Q: The surface in question belongs to ureidoglycolate hydrolase. It is a patch of loops and strand ends with a greasy middle and an acidic rim, and an antibody Fv covers it. HC is the heavy-chain variable domain and LC the light, each numbered sequentially from its own first residue. The sequences to start from are these.
Target: MEVFRKEFICQKFEAHNHTEETLFAMTGGILIPFAKPGKFTEDEIHIFYIPKGAGISCRPGVWHWAPYTLEESVMCMVIFKKNTSREDIYFTELAEPAGFEL
Starting binder: VH: QVQLQQSGAELVKPGASVKLSCKASGYTRTSYRMNWVRQRPEQGLEWIGWIRFKKGKTQYNEKFKGKATLTTDTSSSTAYMQLSRLTSEDSAVYFCARTSLLNILPYWGQGTLVTVSA VL: DIVMTQSPATLSVTPGDRVSLSCRASQSIIAVLHWYQQKSHESPRLLIKYAEFPNSGIPSRFSGSGSGSDFTLSINSVEPEDVGVYYCQNYHGGKYTFGAGTKLELK
What touches what?

A: Structures and outcomes here are computed, not measured: each change is judged by how a structure-prediction model rates the interface. In the starting model, HC Arg29, Arg33, Arg52 and Arg98 pair with acidic target residues Glu7, Glu42, Asp43 and Glu101. HC Leu101 sits on target Phe100. LC Tyr50 and Phe53 cover target Leu31, Tyr49 and Leu70.

Q: Take HC Lys57Glu, in CDR-H2. Is it an upgrade?

A: No, a large downgrade by prediction, so the starting binder remains the working design. Lys57 lies against target Asp43. With Glu57 the model finds no pose it trusts, so no new contacts can be read. The likely reason is charge: an acid replaces a base beside an acid.

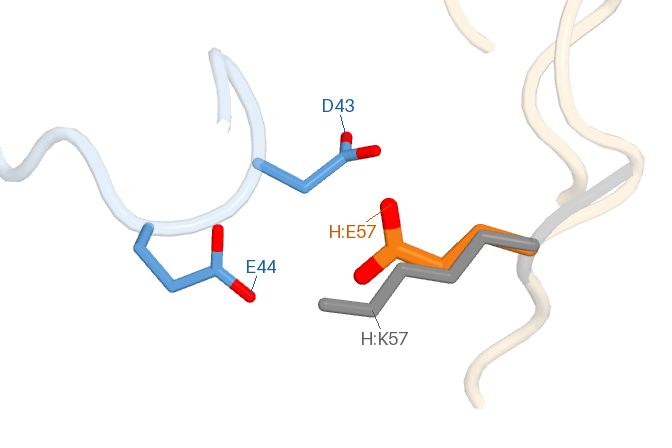
HC Lys57Glu laid onto the earlier design's pose, old side chain gray and new one orange, with target Asp43 and Glu44 in blue. The close-ups each come from a single predicted structure, whose polar contacts are dashed; the text follows the consensus of the predictions, so the two can differ.

Q: The next variant combines HC Ser31Phe in CDR-H1, HC Pro106Met in CDR-H3 and LC Ile30Phe in CDR-L1. Does the trio improve binding, or is it a liability?

A: It's a serious liability, the model predicts, and none of the three is kept. Ser31 hydrogen-bonds to target Glu42, Pro106 only grazes Glu101, and LC Ile30 lightly meets Tyr49 and Pro51. The variant's placement is too uncertain to show what replaces these contacts. Two bulky rings arriving together may crowd the interface, but the trio can't show which replacement does the harm.

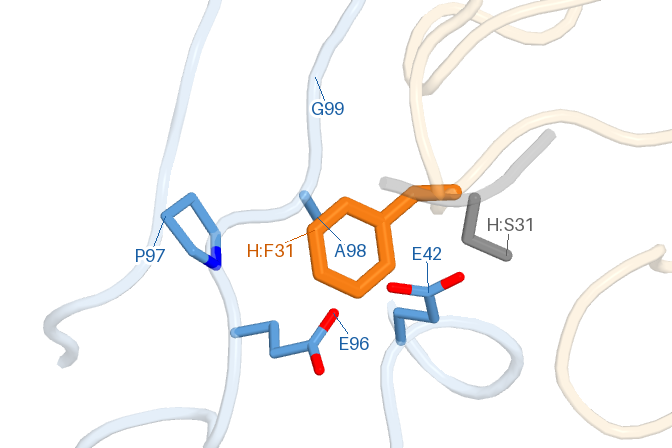
HC Ser31Phe laid onto the earlier design's pose, near target Glu42, Glu96, Pro97, Ala98 and Gly99.

Q: Does LC Ala31Ile, in CDR-L1, weaken or strengthen the grip on the target?

A: It weakens the predicted grip badly, and Ala31 stays. That small alanine rests against target Tyr49. With isoleucine there, the model no longer commits to a binding arrangement. The larger side chain may simply lack room, though without a dependable pose that remains an inference.

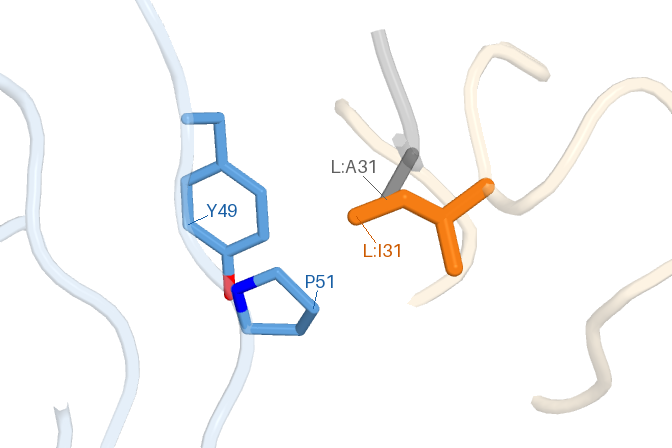
LC Ala31Ile beside target Tyr49 and Pro51.

Q: In CDR-L2, is LC Phe53Tyr an upgrade?

A: Yes, a plain upgrade in the predictions, and Tyr53 joins the working design. Phe53 lies on target Tyr49, Leu70 and Glu71. Tyr53 keeps all three contacts and adds hydrogen bonds to Glu71 and to the backbone of Gly29. The probable gain is polar: the new hydroxyl can hydrogen-bond while the ring still covers the greasy part. HC Arg52 loses its packing on Glu42 but keeps its salt bridge to Asp43.

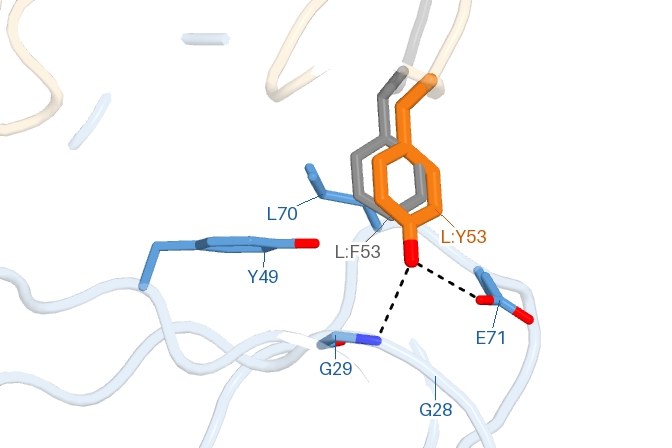
LC Phe53Tyr with target Gly28, Gly29, Tyr49, Leu70 and Glu71.

Q: HC Pro106Leu changes a CDR-H3 residue near target Glu101. Does it improve binding, or is it a liability?

A: Neither; it's predicted to be about neutral, and Pro106 stays. Leu106 brushes Glu101 as proline does, and adds only a light touch on target Leu102. Elsewhere, HC Thr30 loses its packing on Ala98, and HC Ser31 its hydrogen bond to Glu42. A greasy side chain with so little to cover probably has little to offer.

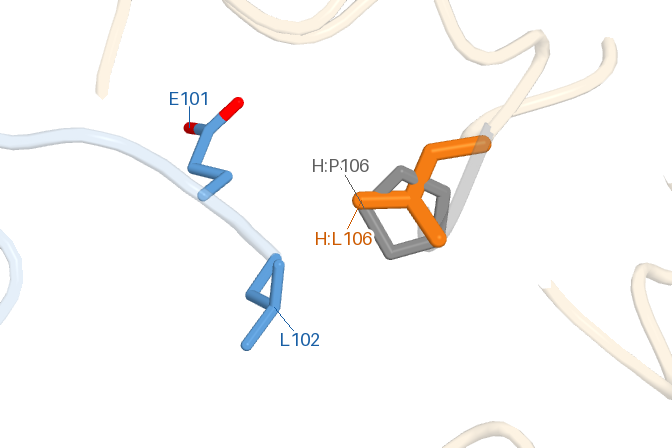
HC Pro106Leu near target Glu101 and Leu102.

Q: What of HC Thr30Arg in CDR-H1 with HC Leu102Met and Pro106Leu in CDR-H3: do they weaken or strengthen the grip?

A: They weaken it greatly, by prediction, and the working design is unchanged. Arg30 looks productive, with a salt bridge to target Glu42 and a hydrogen bond to the backbone of Gly99. Met102 still covers target Ile47 and Leu102 and reaches Leu31, but gives up Phe100. Leu106 now makes no lasting contact. Since Pro106Leu alone is about neutral, suspicion falls on the other two or on the combination. The contacts don't account for so large a loss.

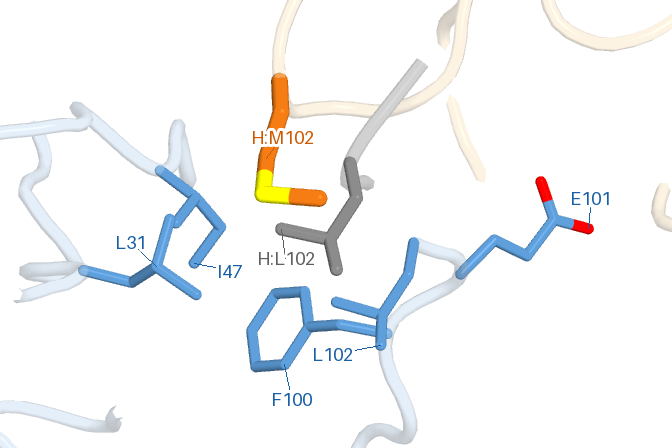
HC Leu102Met with target Leu31, Ile47, Phe100, Glu101 and Leu102.

Q: Back in CDR-L2, is LC Tyr50Phe an upgrade?

A: No, more of a sidegrade as modelled, so Tyr50 stays. Tyr50 covers target Leu31, Tyr49 and Leu70; Phe50 holds the first two and loses Leu70. HC Thr30 also lets go of Ala98. The ring seems to matter more here than the hydroxyl, which makes no listed hydrogen bond.

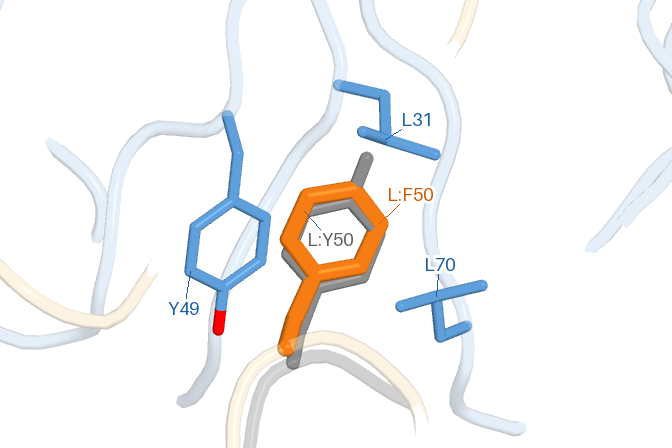
LC Tyr50Phe over target Leu31, Tyr49 and Leu70.

Q: And LC Tyr50His, at the same position: does it improve binding, or is it a liability?

A: It's a heavy liability in the predictions, and Tyr50 stays again. The model has no reliable placement for the histidine variant. Histidine is also aromatic, but it is smaller and more polar than tyrosine or phenylalanine, which probably suits a patch lined by Leu31, Tyr49 and Leu70 less well.

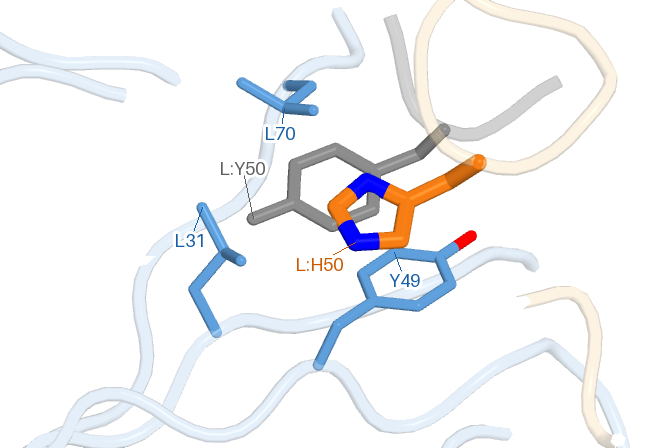
LC Tyr50His over target Leu31, Tyr49 and Leu70.

Q: HC Arg29Phe puts an aromatic ring in CDR-H1. Does it weaken or strengthen the grip?

A: It weakens the predicted grip, plainly though not drastically, and Arg29 is retained. Arg29 forms a salt bridge with target Glu7 and lies on Ile9. Phe29 holds on to nothing steadily, and the whole pose shifts. LC Lys49 gains a hydrogen bond to the backbone of Leu102 but comes close to the like-charged Arg5. Losing the positive charge opposite Glu7 is the likely cost.

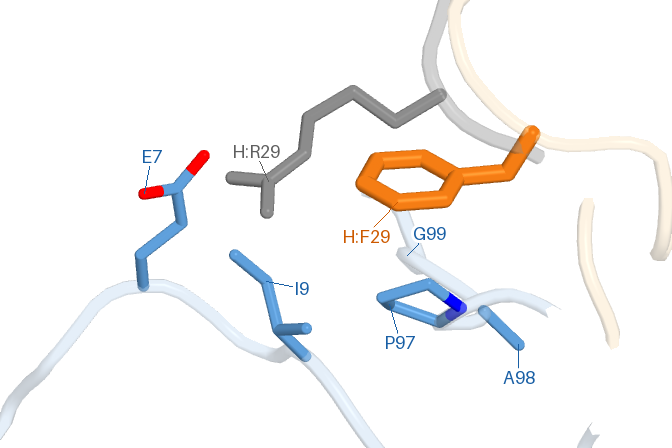
HC Arg29Phe near target Glu7, Ile9, Pro97, Ala98 and Gly99.

Q: Consider HC Arg52Glu in CDR-H2 together with LC Tyr50Leu and Tyr53Asn in CDR-L2. Is this variant an upgrade?

A: No, a steep downgrade by prediction, and all three are dropped. Arg52 has a salt bridge to target Asp43, Tyr50 covers the greasy patch, and Tyr53 both packs and hydrogen-bonds. No trustworthy pose shows what their replacements do. Glu52 would put like charges together, and both tyrosine rings vanish; either could hurt, but the variant can't divide the blame.

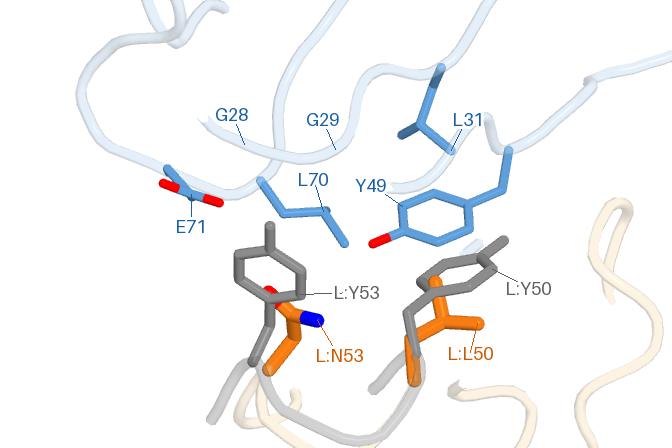
LC Tyr53Asn and Tyr50Leu with target Gly28, Gly29, Leu31, Tyr49, Leu70 and Glu71.

Q: Does HC Arg29Ile, a greasy but non-aromatic choice, improve binding, or is it a liability?

A: It's a severe liability, the model suggests, so Arg29 stays. The salt bridge to target Glu7 is what arginine supplies and isoleucine cannot. As with Phe29, the missing charge is the probable reason. The prediction is too unsure of its pose to say why isoleucine fares worse than phenylalanine.

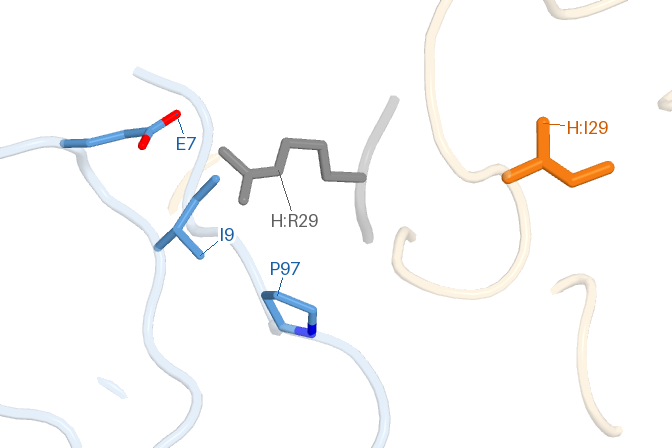
HC Arg29Ile laid onto the earlier design's pose, near target Glu7, Ile9 and Pro97.

Q: HC Arg52Asn removes a charge facing Asp43. Does it weaken or strengthen the grip?

A: Neither; the predicted grip is essentially unchanged, and Arg52 stays for now. The salt bridge to target Asp43 becomes a hydrogen bond to the same residue. Asparagine is neutral but still polar, which may be enough here.

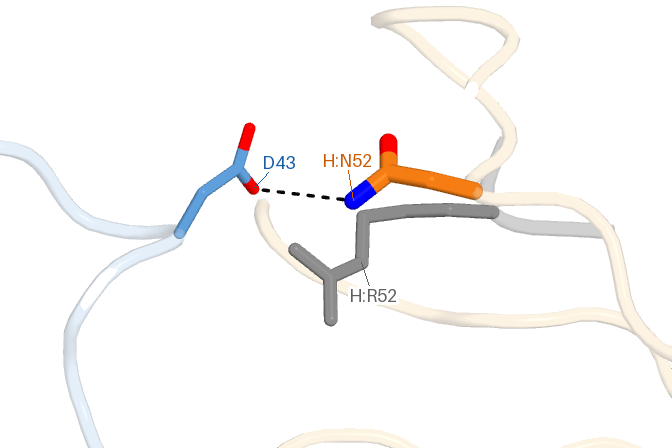
HC Arg52Asn facing target Asp43.

Q: In CDR-L1, is LC Ile30Leu an upgrade?

A: Yes, a plain upgrade as predicted, and Leu30 enters the working design. Both side chains pack on target Pro51, and both are greasy and similar in size. The listed contacts are the same, so they don't explain the gain.

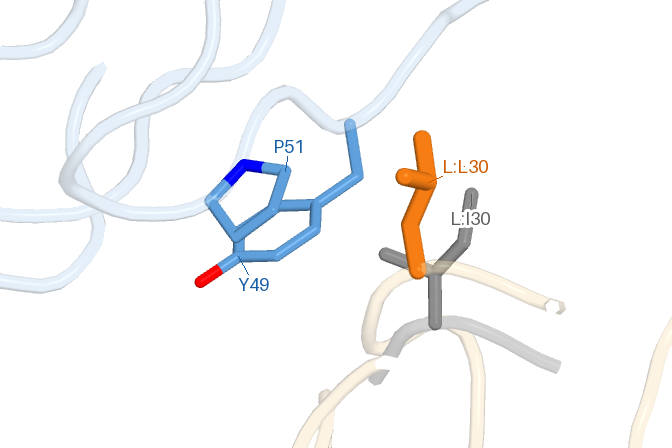
LC Ile30Leu near target Tyr49 and Pro51.

Q: Now HC Arg52Asn returns, with HC Pro106Ala and LC Leu30Met. Does the set improve binding, or is it a liability?

A: It improves predicted binding, plainly, and all three are carried forward. Asn52 has no lasting contact this time, while HC Lys55 now packs on target Asp43. Ala106 stays on target Leu102 as proline does, and Met30 stays on Pro51. LC Ala31 moves from Tyr49 to Pro51, and HC Leu102 loses its contact with target Leu102. Arg52Asn alone is about neutral in an earlier background, but nothing here isolates the source of the gain.

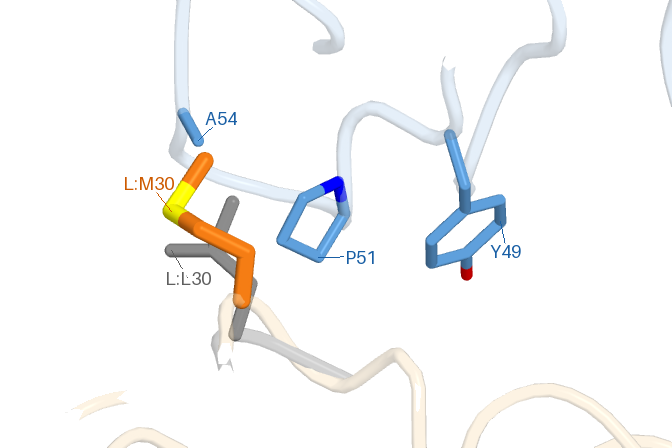
LC Leu30Met near target Tyr49, Pro51 and Ala54.

Q: One more variant joins HC Arg29Phe in CDR-H1, Lys55Arg in CDR-H2 and Leu101Asp in CDR-H3. Does it weaken or strengthen the grip?

A: It weakens it severely, by prediction, and none is kept. Arg29 pairs with target Glu7, Lys55 packs on Asp43, and Leu101 lies on Phe100. The variant yields no settled pose. Arg29Phe is already harmful alone in an earlier background, and a charged Asp101 is probably a poor partner for greasy Phe100, but the shares can't be separated.

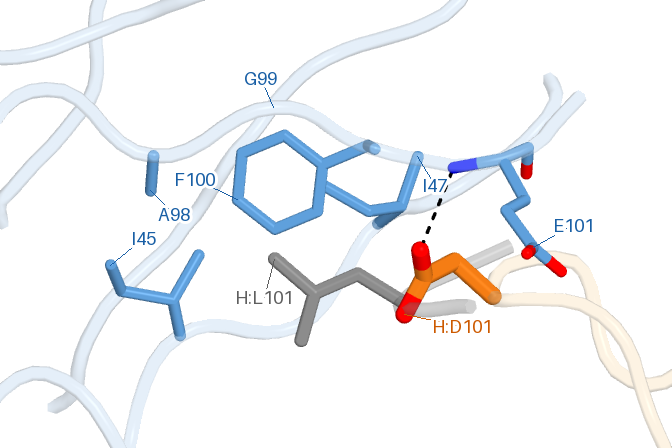
HC Leu101Asp near target Ile45, Ile47, Ala98, Gly99, Phe100 and Glu101.

Q: Which design ends up best, and how does it differ from the start?

A: The best is the working design with HC Arg52Asn and Pro106Ala and LC Ile30Met and Phe53Tyr. It is predicted to be far better than the starting binder, with a confidently modelled interface. Whether it really binds is unknown.
Final binder: VH: QVQLQQSGAELVKPGASVKLSCKASGYTRTSYRMNWVRQRPEQGLEWIGWINFKKGKTQYNEKFKGKATLTTDTSSSTAYMQLSRLTSEDSAVYFCARTSLLNILAYWGQGTLVTVSA VL: DIVMTQSPATLSVTPGDRVSLSCRASQSIMAVLHWYQQKSHESPRLLIKYAEYPNSGIPSRFSGSGSGSDFTLSINSVEPEDVGVYYCQNYHGGKYTFGAGTKLELK

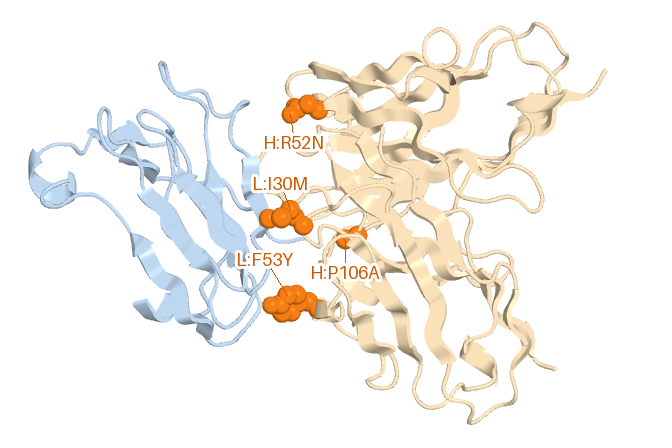
The whole final complex, target pale blue and binder pale orange, with the side chains that differ from the start as orange spheres.

Q: What, then, does this target want from a binder?

A: The predictions favor a greasy centre with matched charges around it. On HC, position 29 wants a positive charge for target Glu7; both greasy substitutes tried alone do worse. Near Asp43, avoid acids: Lys57Glu fails alone, and Arg52Glu fails in company. Position 52 itself tolerates asparagine. HC Leu101 and Leu102 cover the greasy surface around Phe100, and the variants that alter them fare badly, though always alongside other replacements.

On LC, position 50 favors a large, mostly greasy ring, tyrosine or phenylalanine, over histidine. Position 53 favors tyrosine, which covers Tyr49 and Leu70 while hydrogen-bonding to Glu71 and the backbone of Gly29. Position 31 should stay small, since isoleucine is strongly disfavored. Position 30 suits a flexible greasy side chain against Pro51: leucine helps by itself, while methionine's own share is unproven. HC position 106 seems forgiving, with leucine about neutral and alanine accepted within a successful set.